User: How can a small helical binder grip a site made mostly of loops, where greasy side chains lie among charges and exposed backbone groups? The target is an MBL fold metallo-hydrolase from Lachnospiraceae.

Target sequence: MKVEQFLVGSIGTNAYLMIQEETKECLAADLGGCPDSLIDHIKEKGYLPKAILLTHGHFDHIMGVEKFRNAFGGSELPVYAYEKEETMLKDPLLNMSSYYGEGCTLKQVTYVTDRQELHLAGFTIQVIYTPGHTVGGCCYYFPEEQVLLSGDTLFCESVGRSDFPTGNAGQLVRSIKDRLLDLPEETKVYPGHMDETTIGHEKEYNPFL

Starting minibinder sequence: GLLSRERREEAEELVRGLRAVPPSPEAVEIFRRFQRRLAALGDDPESRRVAKEARRVFWLHMYGPPEAFEAAIARLLR

Reply: It has to cover the nonpolar patches while giving buried polar groups a partner. In the starting design, Trp59 and Tyr63 on the binder's third helix lie against target His193, binder Pro65 meets target Val159 and Phe208, and binder Ser24 and Pro25 reach target Tyr100. All structures and outcomes here are computed, so experiments might show something different.

User: What does Glu10Leu do in the first helix?

Reply: This mutant is predicted to bind better and becomes the baseline. Neither residue has a steady target contact, so there is no direct explanation. Elsewhere, binder Arg55 gains a salt bridge to target Asp195 and binder Pro25 meets target Ser10 and Ile11, while binder Pro23, Ser24 and Leu60 lose contacts. The effect may come through how the helices settle.

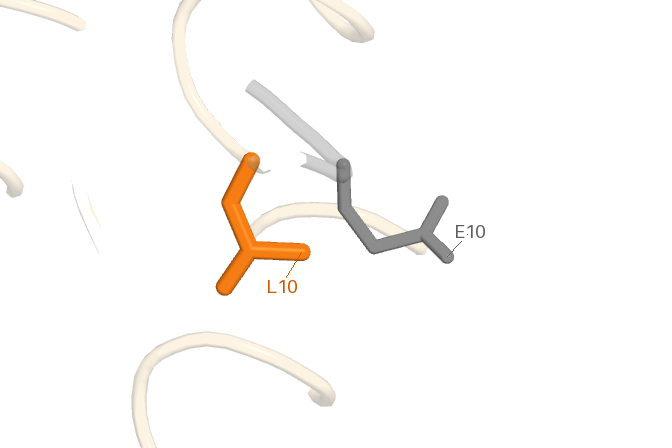
Glu10Leu has no target residue near enough to draw; close-ups show the old side chain in gray, the new in orange and target residues in blue. Throughout, dashed lines are the polar contacts of just the one model drawn; the text goes by what most predictions agree on, which may be fewer bonds.

User: And His61Gln, in the third helix?

Reply: The edit is predicted to be neutral, so His61 stays. Either residue hydrogen-bonds to target Arg161 through its backbone, which probably makes the side chain less important.

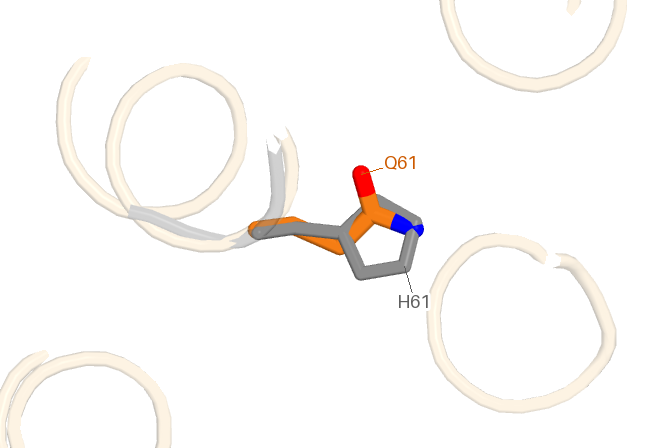
His61Gln is shown with no target residue close enough to draw.

User: What about Pro65Gln, in the loop after that helix?

Reply: Predicted affinity falls sharply, and Pro65 stays. Glutamine still touches target Val159 and Phe208 and adds a hydrogen bond to the backbone of target Gly160, but the binder shifts its pose. Proline's rigid ring may hold the loop in a shape worth more than the added bond.

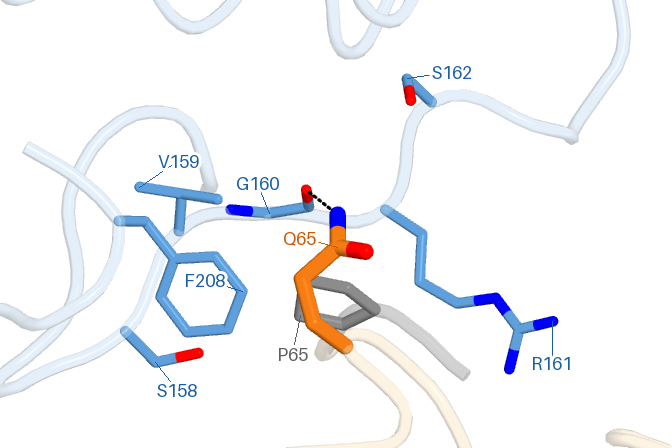
Pro65Gln is shown with target Val159, Gly160 and Phe208.

User: How does Tyr63Met fare at the end of the third helix?

Reply: It is predicted to stabilize the complex and joins the baseline. Tyrosine's hydrogen bonds to the backbone of target Ile11 and Gly12 go, as does its contact with target Met194. Methionine nestles against target Ile11, Phe155 and His193 and keeps the backbone-to-backbone bond with target Arg161, while binder Lys52 gains a salt bridge to target Asp195. A slimmer, flexible side chain may fit here more easily.

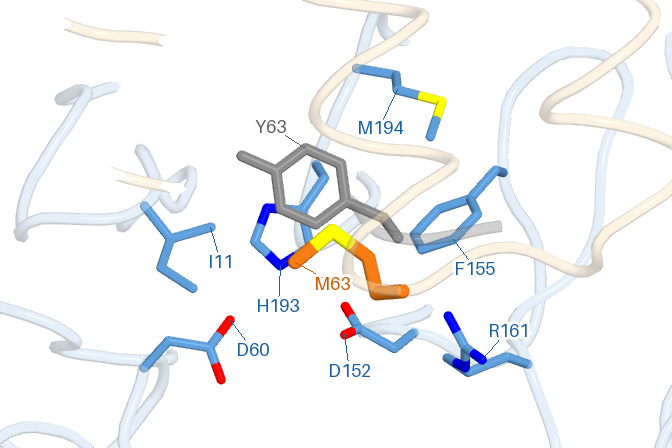
Tyr63Met is shown among target Ile11, Phe155, Arg161 and His193.

User: What happens with Trp59Ser, a turn earlier?

Reply: Predicted affinity rises, and Ser59 is carried forward. Tryptophan touches target Leu7, Gly12, His193 and Met194 and hydrogen-bonds to the target backbone, whereas serine keeps only the Met194 contact. Those losses do not explain a gain. Binder Met62 does acquire a backbone hydrogen bond to target Arg161, so removing the large ring may let the helix seat better.

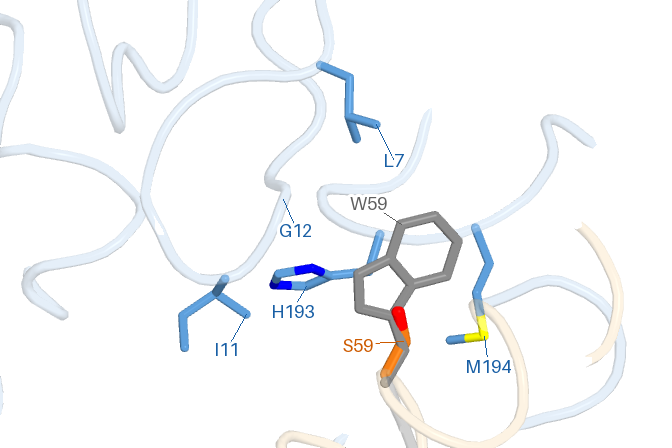
Trp59Ser is shown with target Leu7, Gly12, His193 and Met194.

User: What if position 63 changes again, with Met63His?

Reply: Predicted affinity is about the same, and Met63 stays. Histidine keeps the contacts with target Phe155, His193 and Arg161 and adds a hydrogen bond to His193. Binder Met62 loses its bond to target Arg161, perhaps offsetting that addition.

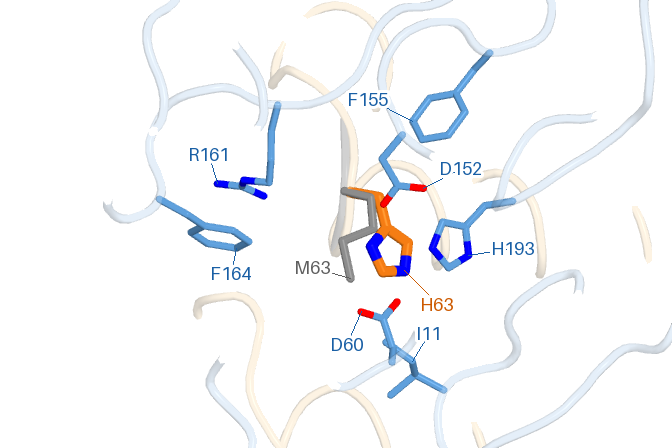
Met63His is shown with target Phe155, Arg161 and His193.

User: And Arg32Gln, in the second helix?

Reply: This mutant is predicted to bind about as well as the baseline, which stands. Both side chains only graze target Ser10, so the positive charge seems to contribute little.

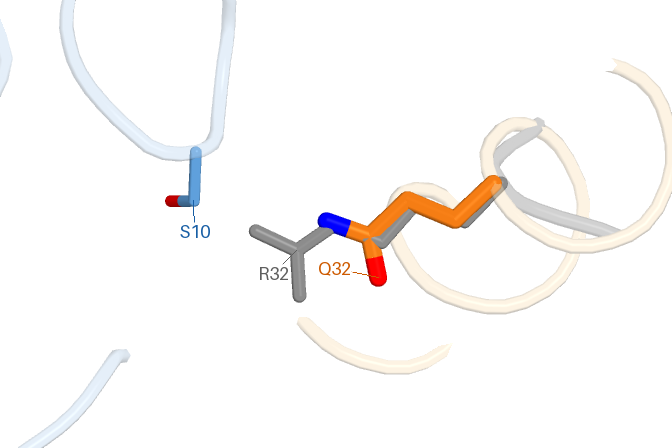
Arg32Gln is shown beside target Ser10.

User: What does Gly64Glu do in the loop after the third helix?

Reply: It is predicted to be strongly deleterious and is dropped. Glycine only brushes target Val159, Gly160 and Arg161. Glutamate reaches target Phe155 and Met194 and hydrogen-bonds to target Ser158, but binder Arg56 loses its hold on target Cys156 and Met194 and replaces binder Lys52 as the partner of target Asp195. Making room for a side chain here appears to disturb the neighboring helix.

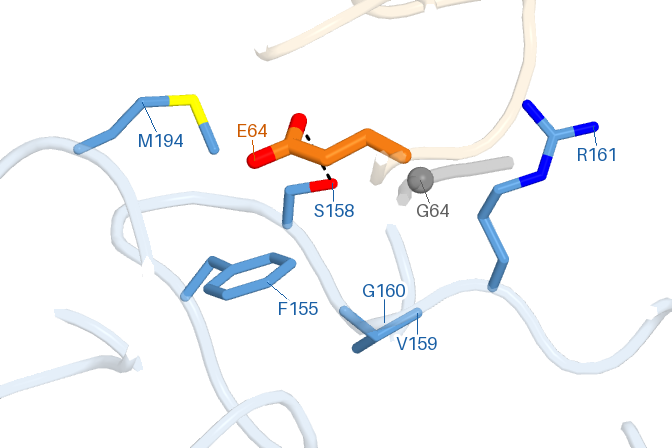
Gly64Glu is shown with target Phe155, Ser158, Arg161 and Met194.

User: How about Ser24Tyr, in the loop before the second helix?

Reply: The mutant is predicted to bind worse, so Ser24 remains. Tyrosine finds target Met96, but the backbone hydrogen bond to target Tyr100 disappears, along with binder Met62's contact with that ring. The new nonpolar contact apparently does not repay those losses.

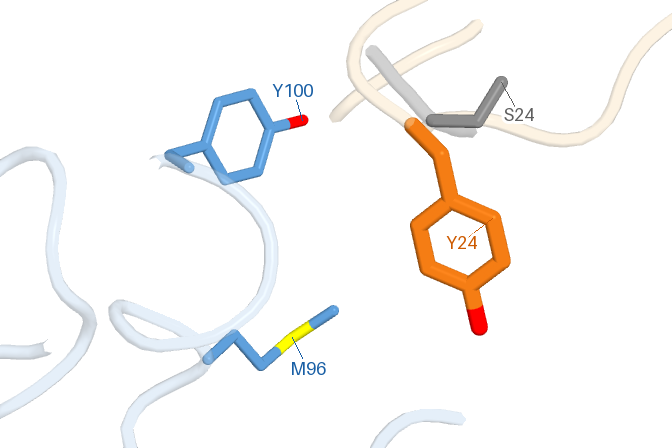
Ser24Tyr is shown with target Met96 and Tyr100.

User: What does a negative charge do, with Met63Glu?

Reply: The edit is predicted to be neutral and is not kept. Glutamate lies near target Asp60 and Asp152, where repulsion would be expected, yet it preserves the contacts with target Phe155 and His193 and the backbone bond to target Arg161. The contacts do not explain why the charge is tolerated.

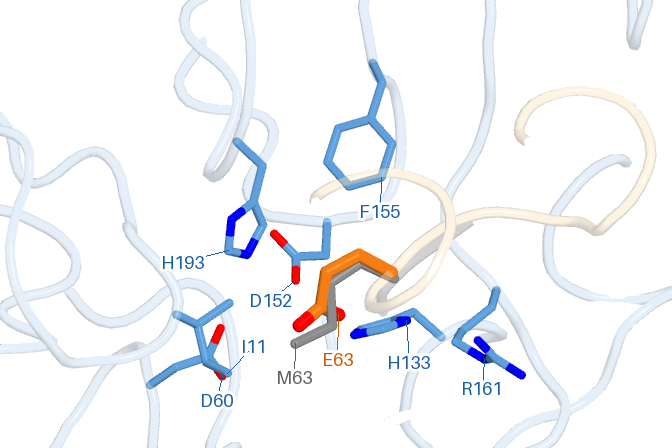
Met63Glu is shown with target Asp60, Asp152, Phe155, Arg161 and His193.

User: And Arg56Ser, in the third helix?

Reply: It is predicted to destabilize the complex, so Arg56 stays. Serine still touches target Met194 but lacks arginine's hydrogen bond to the backbone of target Cys156, and binder Ser59 also loses contact with Met194. A long hydrogen-bond donor is probably needed to span that gap.

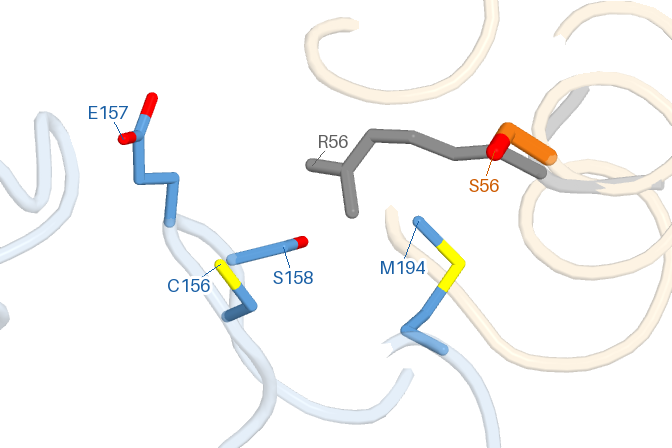
Arg56Ser is shown with target Cys156 and Met194.

User: How does Met63Ser compare?

Reply: Predicted affinity holds roughly level, and the baseline keeps methionine. Like histidine, serine retains the contacts with target Phe155, His193 and Arg161 and hydrogen-bonds to His193, while binder Met62 loses its bond to Arg161. Such different residues faring alike suggests that backbone placement matters more here than side-chain identity, with the bulkier tyrosine a possible exception.

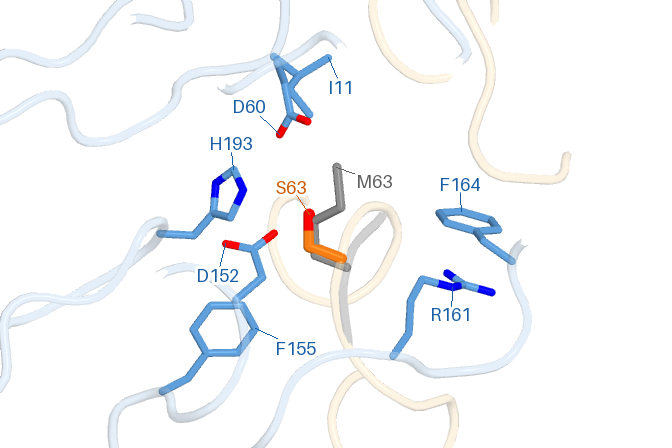
Met63Ser is shown with target Phe155, Arg161 and His193.

User: What about Gly64Gln?

Reply: This mutant is predicted to bind far worse, and Gly64 remains. Glutamine meets target Phe155, Ser158 and Met194, but binder Lys52, Met62 and Met63 lose their respective contacts with target Asp195, Arg161 and Phe155. Since glutamine is uncharged, the problem it shares with glutamate is probably bulk or the loss of glycine's backbone freedom.

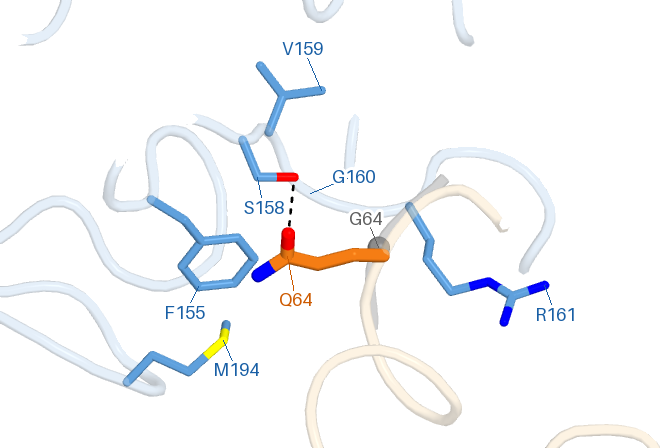
Gly64Gln is shown with target Phe155, Ser158 and Met194.

User: Back in the first helix, what does Leu10Ala do?

Reply: It is predicted to be neutral, so Leu10 stays. Neither residue steadily touches the target, although binder Met62 loses its bond to target Arg161. Alanine serving about as well suggests that the earlier gain comes from removing glutamate more than from leucine's size.

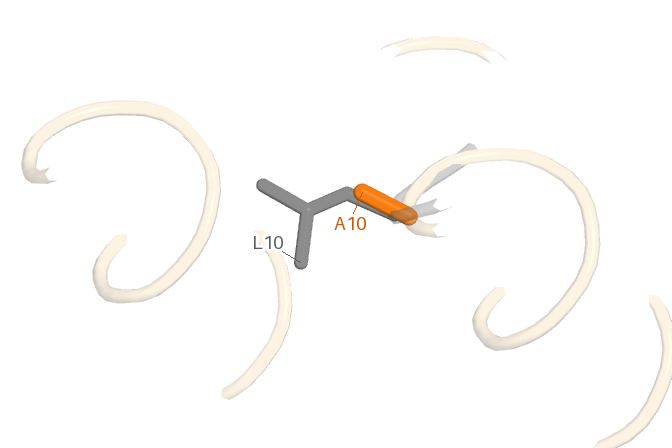
Leu10Ala is shown with no target residue close enough to draw.

User: And Leu60Trp, in the third helix?

Reply: Predicted affinity falls steeply, and Leu60 is retained. Leucine rests against target Met194, and tryptophan extends to target Phe155 and Ser158 as well. As with Gly64Glu, binder Arg56 leaves target Cys156 and Met194 for Asp195, and binder Lys52 loses its salt bridge. The ring seems to crowd the same part of the target.

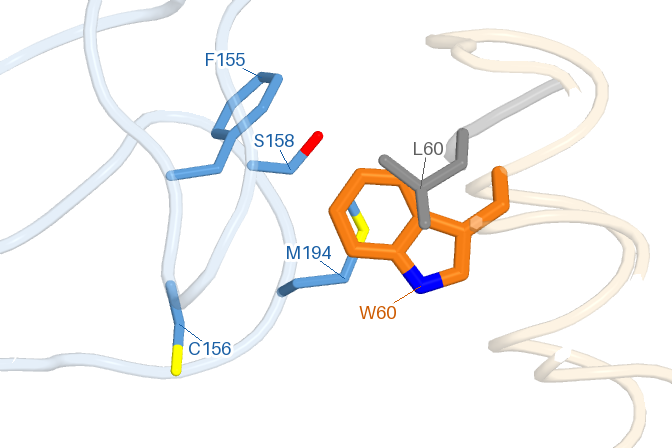
Leu60Trp is shown with target Phe155, Cys156, Ser158 and Met194.

User: What happens with Pro25Ala, at the start of the second helix?

Reply: The mutant is predicted to bind about equally well, leaving the baseline as it is. Proline lies against target Tyr100, while alanine only skims target Tyr99 and Tyr100, so that packing appears to be a minor contribution.

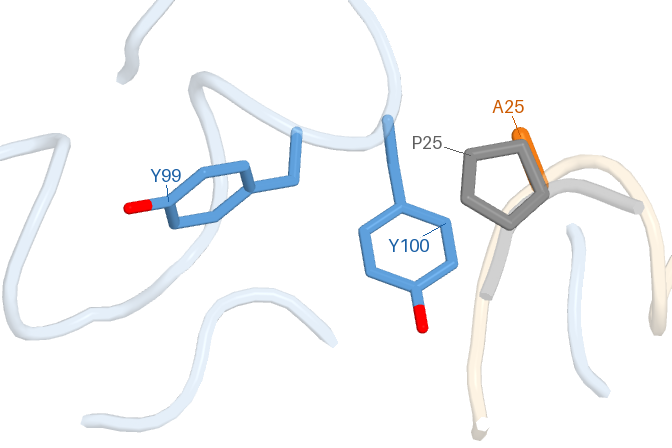
Pro25Ala is shown with target Tyr99 and Tyr100.

User: How does Arg55Tyr fare in the third helix?

Reply: It is predicted to leave the complex about as stable, and Arg55 stays. Arginine touches target Leu7 and bonds to the backbone of target Ile11, whereas tyrosine touches target Met194 and bonds to the backbone of target Gly12. This looks like an even trade.

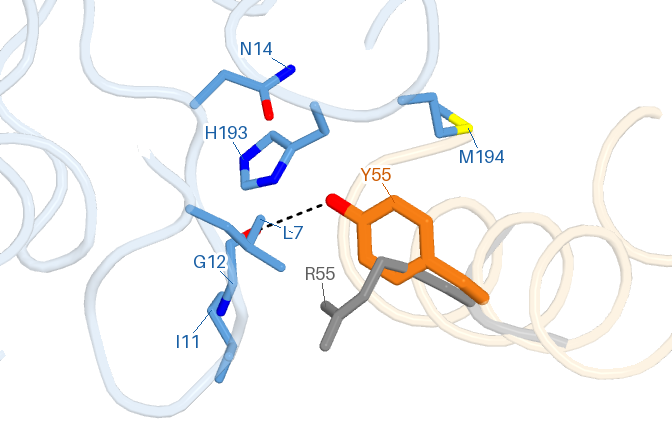
Arg55Tyr is shown with target Leu7, Ile11, Gly12 and Met194.

User: And Pro23Arg, in the loop before the second helix?

Reply: The edit is predicted to be deleterious and is dropped. Arginine keeps proline's contact with target Phe164 and adds a salt bridge to target Asp60, so the contacts alone do not explain the result. Loosening the loop or stripping water from the charges may cost more than the bridge returns.

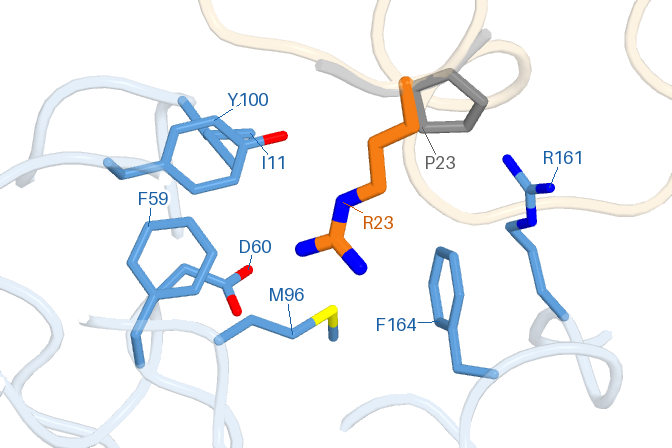
Pro23Arg is shown with target Asp60 and Phe164.

User: Which design comes out best overall?

Reply: The one carrying Glu10Leu, Trp59Ser and Tyr63Met is predicted to bind far better than the start, with a confidently modelled interface.

Final sequence: GLLSRERRELAEELVRGLRAVPPSPEAVEIFRRFQRRLAALGDDPESRRVAKEARRVFSLHMMGPPEAFEAAIARLLR

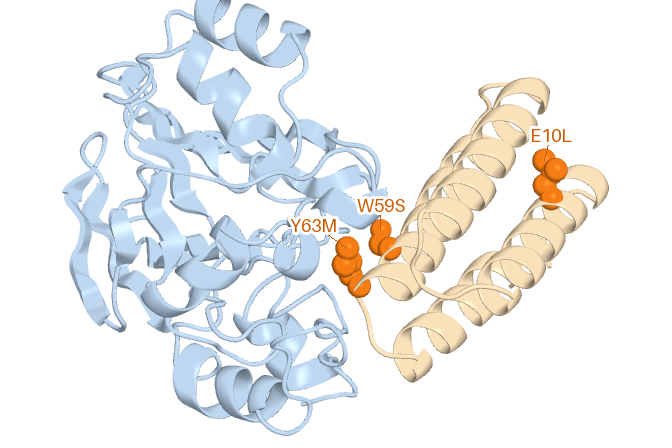
The whole final complex is shown with the target in pale blue, the binder in pale orange and the side chains that differ from the start as orange spheres.

User: What does this target want from a binder?

Reply: The predictions favor an interface carried by the third helix and the loop after it, with the backbone of binder residues 61 to 63 hydrogen-bonded to target Arg161. They favor a long donor such as binder Arg56 for the backbone of target Cys156, and a small Ser59 and medium-sized Leu60 on the binder against target Met194. Binder position 63, facing target Phe155 and His193, accepts methionine, histidine, glutamate or serine, and position 55 accepts arginine or tyrosine.

In the binder's loops, the predictions favor keeping Gly64, Pro65 against target Val159 and Phe208, Pro23 against target Phe164, and Ser24 beside target Tyr100. Away from the interface, they prefer leucine or alanine to glutamate at binder position 10. They disfavor tryptophan at binder positions 59 and 60, tyrosine at 63, and trading these loop residues for larger ones, even when the trade adds a hydrogen bond or salt bridge.